Designing a minibinder for a mosquito carboxypeptidase

How can a small protein satisfy the backbone hydrogen bonds of an exposed strand while covering the greasy helices on either side? That was the problem posed by this site on a carboxypeptidase B-like protein from Anopheles cruzii. Every structure and binding effect described here was computed, and none was measured.

The target sequence: DYMWEFSSNACSDSYAGTAAFSELETQALNRVMQQYASSMVLYLAVHTYGDMILYPYGYAWPFIPVSNQAAHIALGEQARSAVSAVGGPLYVVGNSAEILYTATGCSDDYAAGVIGSRFAFTLELTGGGSTGFDLPASQIMAVASQTFQIFRTMANNA

The starting binder, of 66 residues: VLDLFFVKDKLVVVDDGDEQTLRISNDVESVTMTVDDDPDDPDAWRLTMTVRFGGETFTQSDRIPK

Structure prediction before any mutation:
């Protein structure tokens, strides 16, 4: 049962690190994941940008539901609500292959499917419609606060 | 890219080597996440997010139950 080969190449599109860099980081990340495999309840791969909370599995289309998809949706919607409550945008909660694109070797798919984490998401944070990164100071703090609400909400309710 | 693990009785932040910062804006100098035991609650972690921008530091923290 090999549906996972942990590789940054498939997930290292325009937002990810280079293949050489990602392979070393992937090996280190896998080592840590294996260390905590028996107790992991939530894994977050945090990227910029897109206002998306993406749940597994993303390696195929039509997508294969993660075994506890309803629970993933519920937790993602709690995080979306927490962002809205502090004035942030409405994040899309959805399957990564459906909402974004198919990709193999992604760390959240690996965390859910191989490691056995109860929850796993890829987050694409608020960052940037036009350039992504020329926000004024008030928006930087607002986005940071919104991001913190995601982390806090998911950690509390996972 | 920042990878976070939340385990039953331990919160782990994984630094991916050369991209520790959540990229929010080109003008942001750093965004860091730390987790410690909460000094006032032995049954909680304290998750802290620190953003440096324009020479200023902005910090948010909250307790996460263990």

In the starting model, the binder's first strand paired with the target strand from V41 to H47. On one side lay target L29, V32, M33 and Y36, and on the other, the helix carrying I140, F148 and F151. Each candidate altered the binder and was compared with the baseline, the best design up to that point.

1. The first candidate changed F to W at position 53, in the fourth strand, where the phenyl ring rested on target I140. It came out behind in the prediction and was dropped. The tryptophan could not be placed with confidence, so poor accommodation of its larger ring was only a guess.

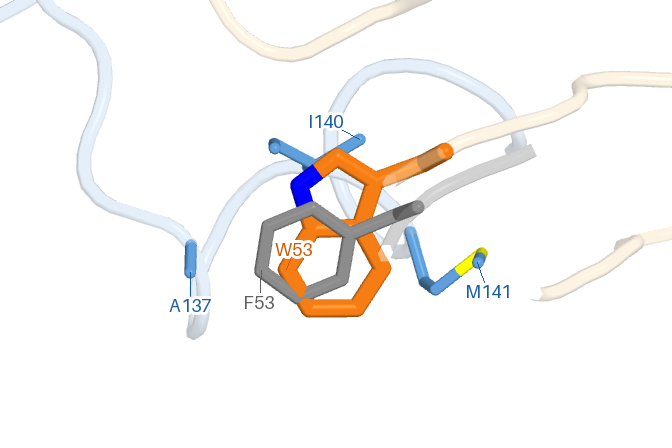
F to W at position 53 near target A137, I140 and M141, with the old side chain gray, the new one orange and target residues blue. Each close-up shows one of several predicted models, with close polar atoms joined by dashes; some don't hold up in repeat predictions, and the text doesn't count them.

2. Next came D to H at position 3, K to Q at 10 and P to S at 65. The aspartate had touched target L29 and hydrogen-bonded to Y43, the lysine had leaned on target Y36, and the proline had grazed target N156. The calculation favored the set, which became the baseline. Histidine kept the aspartate's contacts, while glutamine hydrogen-bonded to Y36 and serine to N156. The added bonds may have helped, as may removing a charge beside L29, but no change could be credited individually.

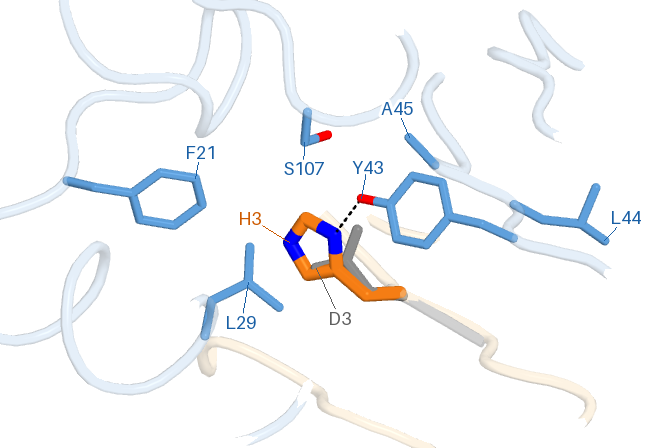
D to H at position 3, with target L29, Y43 and their neighbors.

3. Changing I to L at position 24 altered a loop residue that met target L135, V143 and A144. This was predicted to be neutral, and the baseline stood. Leucine retained only A144, suggesting some tolerance for looser packing here.

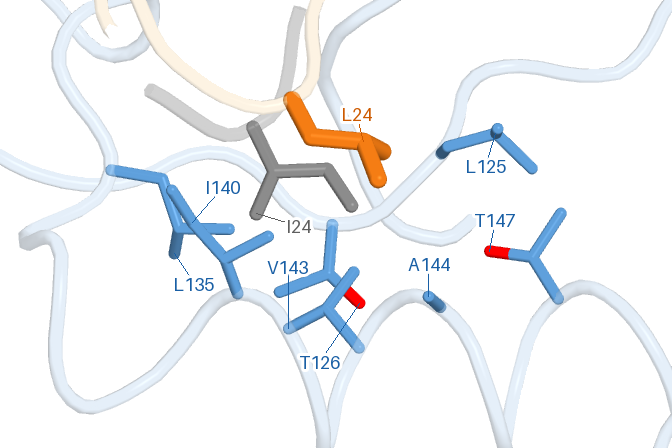
I to L at position 24, among target residues including L135, V143 and A144.

4. This candidate combined V to M at position 7 with D to L at 27. The valine, in the first strand, touched target Y36 and S39; the aspartate, in a loop, had no lasting partner. The pair gave a predicted gain and was carried forward. Methionine additionally reached target M40, and leucine settled against target A137 and I140. Either or both may have helped by covering nonpolar surface.

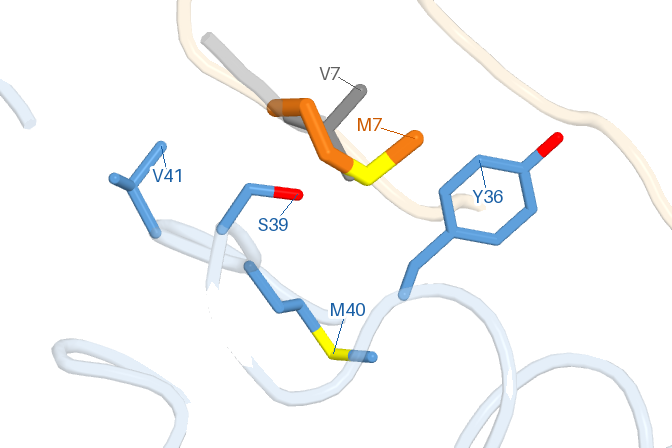
V to M at position 7, beside target Y36, S39, M40 and V41.

5. With H to P at position 3, the candidate replaced a first-strand residue that touched target L29 and hydrogen-bonded to Y43. The change was predicted to be deleterious and was discarded. Proline still touched both residues but made no hydrogen bond. That loss, or proline's awkward fit in a paired strand, probably explained the result.

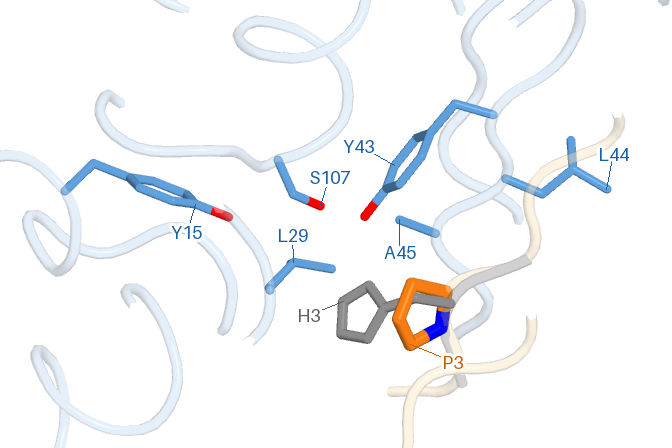
H to P at position 3, near target L29, Y43 and L44.

6. The change of V to L at position 35 concerned a third-strand residue with no persistent target contact. It came out ahead in the prediction and joined the baseline. Leucine made no persistent contact either, so the interface did not explain the gain; an effect on the binder's own packing was possible.

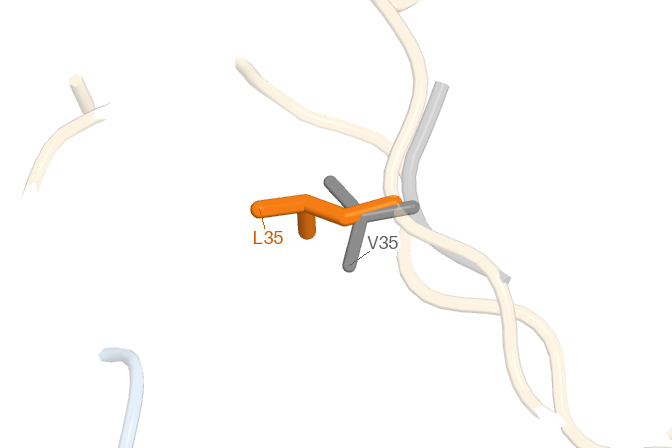
V to L at position 35, with no target residue close enough to be drawn.

7. Here the changes were H to N at position 3, M to N at 7 and S to R at 65. Histidine had met target L29 and Y43, methionine had lain along target Y36, S39 and M40, and serine's backbone had bonded to target N156. A large predicted loss ruled the set out. Positions 3 and 65 kept their contacts, but the asparagine at 7 met only S39, now with a hydrogen bond. Binder F5 also lost target L29 and M33. Reduced nonpolar cover was a plausible cause.

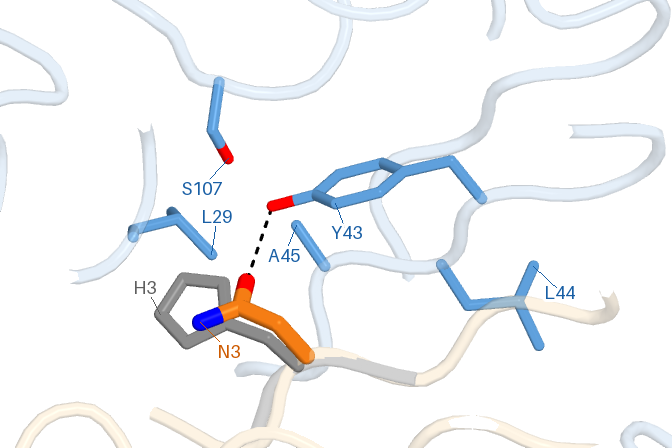
H to N at position 3, with target L29, Y43 and nearby residues.

8. Another candidate made M to T at position 7, F to I at 53 and S to M at 61. The original residues had, respectively, contacted target Y36, S39 and M40, covered I140 and M141, and brushed F148. The calculation disfavored the combination, and the baseline remained. Position 61 stayed peripheral, while threonine lost M40 and isoleucine lost M141. The smaller side chains seemed to lack the reach to cover these target methionines.

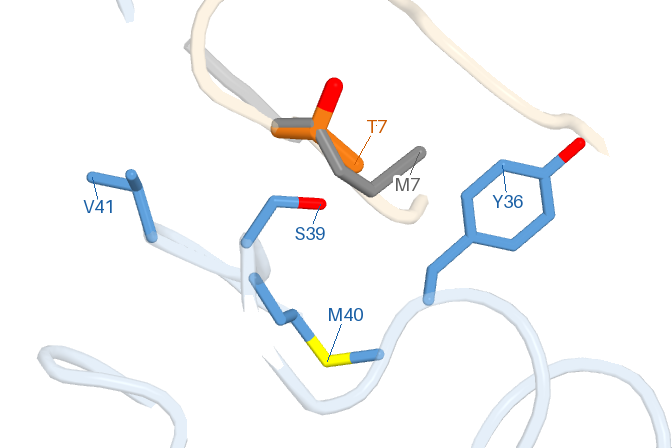
M to T at position 7, next to target Y36, S39 and M40.

9. In the paired strand, L to I at position 4 accompanied F to H at 6. The leucine had nestled against target L44 and F151, and the phenylalanine against target L42 and A155. This candidate fell far behind in the prediction and was rejected. Both positions kept their partners and backbone bonds, so the contacts offered little explanation. A polar imidazole may have suited the greasy patch poorly, or isoleucine's branching may have altered the fit.

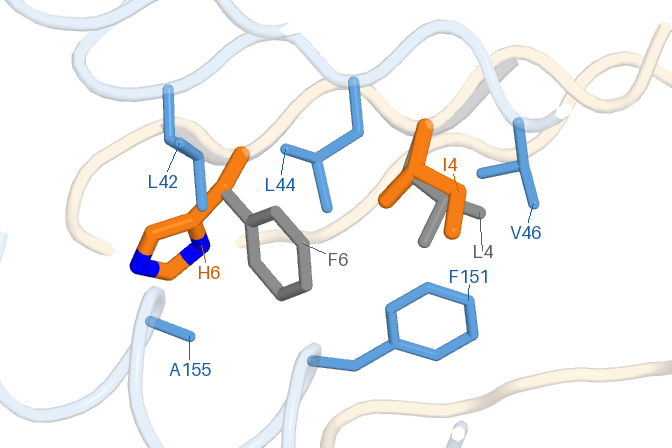
L to I at position 4 and F to H at 6, facing target L42, L44, V46, F151 and A155.

10. Then came L to Y at position 4, D to H at 16 and F to I at 58. Leucine had touched target L44 and F151, aspartate had sat near the like-charged target E25, and phenylalanine had covered target M141 and A144. The set was strongly disfavored by the calculation and was not kept. Tyrosine's side chain met V46 in place of L44, and isoleucine lost A144. Disturbed hydrophobic packing may have outweighed any relief from removing the charge at 16.

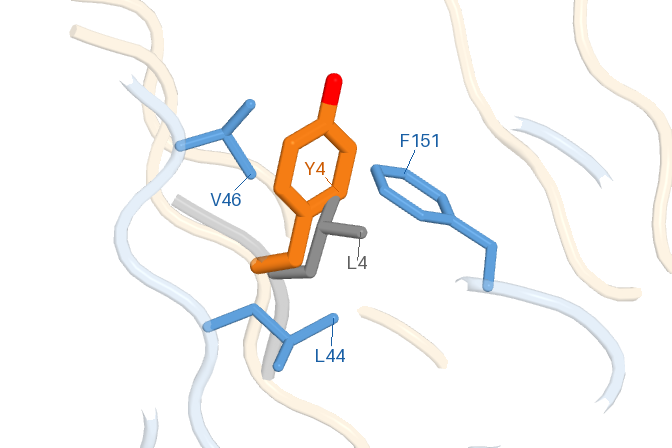
L to Y at position 4, near target L44, V46 and F151.

11. This candidate brought together F to L at position 6, Q to E at 20 and S to N at 25. Phenylalanine had rested on target L42 and A155, and glutamine had skimmed target F133. Serine had touched target L135 and I140, hydrogen-bonding to the L135 backbone. The changes were predicted to be strongly deleterious and were abandoned. Leucine kept its partners, but glutamate had none. Asparagine kept the bond yet lost packing against L135, and binder N26 lost its bonds to target F133 and D134. A loosened loop or the missing ring at 6 could have been responsible.

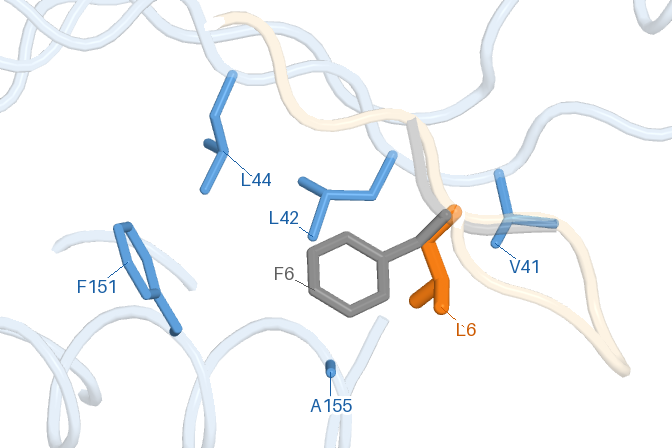
F to L at position 6, among target residues including L42, F151 and A155.

12. The changes of F to I at position 5 and D to N at 16 replaced a ring spanning target L29, V32, M33, M40 and Y43, and the acid beside target E25. The prediction was essentially unchanged, so the baseline stayed. Isoleucine lost L29 and M33, while binder V14 picked up target L29 and V32. That cover, or the removal of charge repulsion by asparagine, may have compensated.

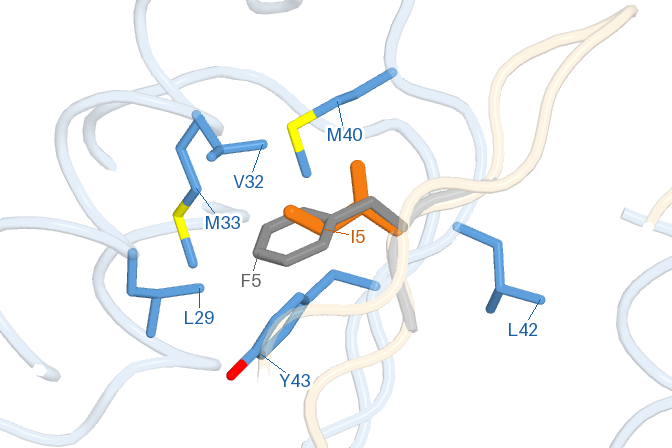
F to I at position 5, with target L29, V32, M33, M40, L42 and Y43.

13. Next were H to V at position 3, S to V at 25 and R to W at 63. Histidine had hydrogen-bonded to target Y43, serine to the backbone of target L135, and arginine, through its backbone, to target R152. The result was a large predicted loss, and none was adopted. Tryptophan preserved the backbone bond, but neither valine side chain could hydrogen-bond. Position 3 also lost target L29, position 25 lost steady contact altogether, and binder N26 again let go of target F133 and D134. This suggested that the small serine helped seat the loop.

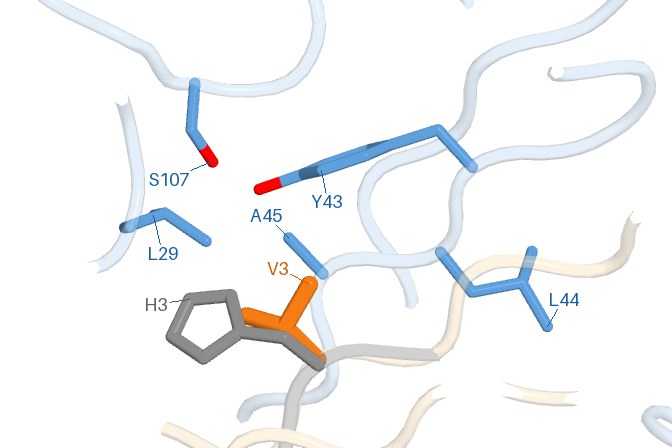
H to V at position 3, beside target L29, Y43 and A45.

14. Here F to L at position 6 was paired with L to A at 47. The ring had lain on target L42 and A155, and the fourth-strand leucine on target F148, F151 and R152. The calculation heavily disfavored the pair, leaving the baseline intact. Position 6 kept its partners, but alanine reached only F148. Trimming both side chains probably left this hydrophobic face underfilled.

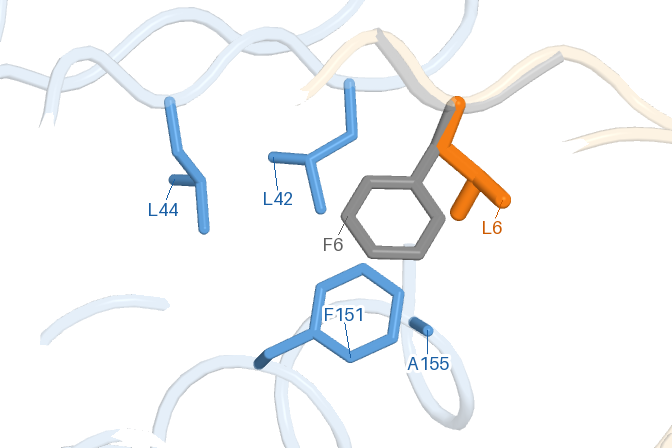
F to L at position 6, facing target L42, L44, F151 and A155.

15. Changing Q to L at position 20 and S to Y at 61 involved residues that only brushed target F133 and F148, respectively. The pair was predicted to be neutral and was not retained. The replacements made equally slight contact, so their added nonpolar surface apparently found little to cover.

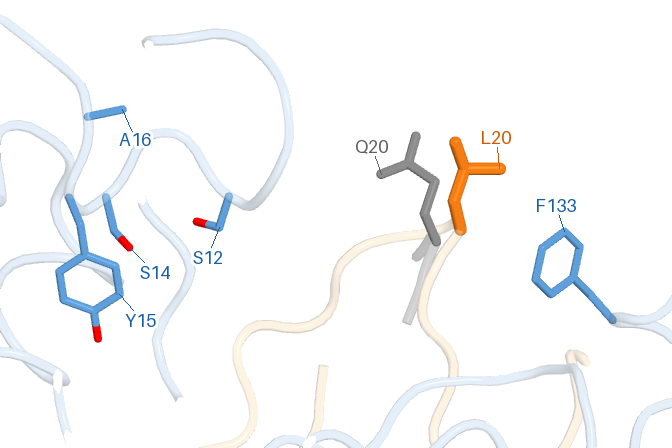
Q to L at position 20, near target S12, S14, Y15, A16 and F133.

16. The change of Q to R at position 20 put a positive charge where glutamine had skimmed target F133. It came out level in the prediction, and the baseline held. Arginine merely grazed target N9 and F133, consistent with a tolerant position on the rim.

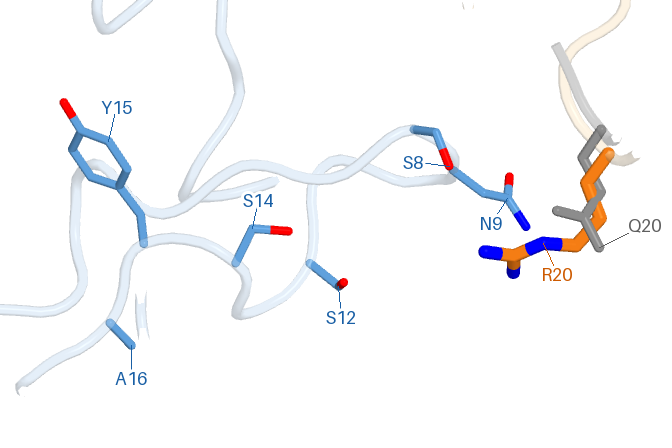
Q to R at position 20, among target residues including S8, N9 and Y15.

17. This candidate made F to G at position 6 and L to M at 47, replacing the ring on target L42 and A155 and the leucine on target F148, F151 and R152. It came out far behind in the prediction and was set aside. Methionine preserved the leucine's contacts, whereas glycine kept only its backbone bonds to target V41 and L42. The lost ring, perhaps with added strand flexibility, was the likelier cause.

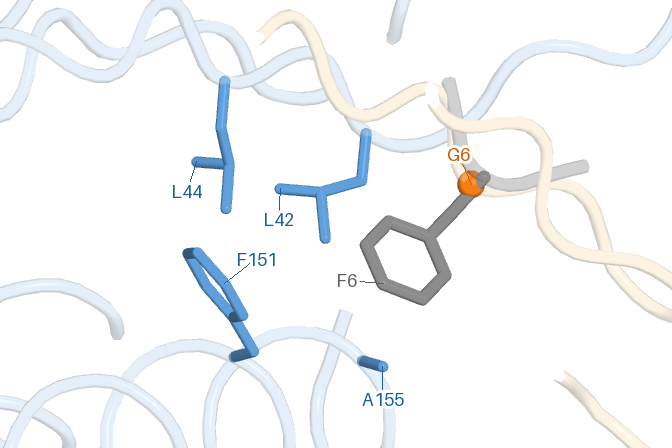
F to G at position 6, opposite target L42, L44, F151 and A155.

The best design overall was candidate 6, which finished far ahead of the start in the prediction, with a confidently modelled interface. It carried H3, M7, Q10, L27, L35 and S65.

The final sequence: VLHLFFMKDQLVVVDDGDEQTLRISNLVESVTMTLDDDPDDPDAWRLTMTVRFGGETFTQSDRISK

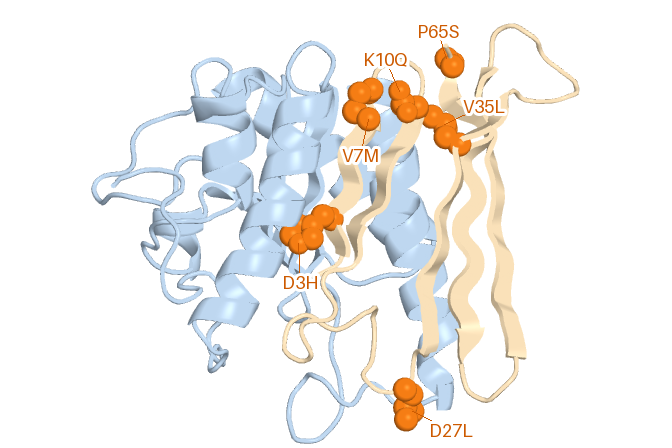
The whole final complex, with the target pale blue, the binder pale orange and side chains that differ from the start as orange spheres.

What, then, did this target want? The predictions favored a binder strand pairing with it through positions 2, 4 and 6, with leucine at 4 and phenylalanine at 6 covering target L42, L44, F151 and A155. Every candidate replacing either fared far worse, although always with other changes present. On the opposite face, they favored histidine at 3, bonded to target Y43, a hydrophobic residue at 5, and a long nonpolar side chain at 7 reaching target M40.

In the loop, the favored design used a small hydrogen-bonding serine at 25, asparagine at 26 and leucine at 27. Binder L47, M49, F53 and F58 covered the helix from target I140 to F151, and binder D62 formed a salt bridge with target R152. Leucine at 35 was favored without direct contact, while positions 20 and 61 seemed to offer little. The predictions argued against proline at 3 and tryptophan at 53 and, less directly, against shrinking the nonpolar side chains at 6, 7 and 47 or disturbing the loop's hydrogen bonds.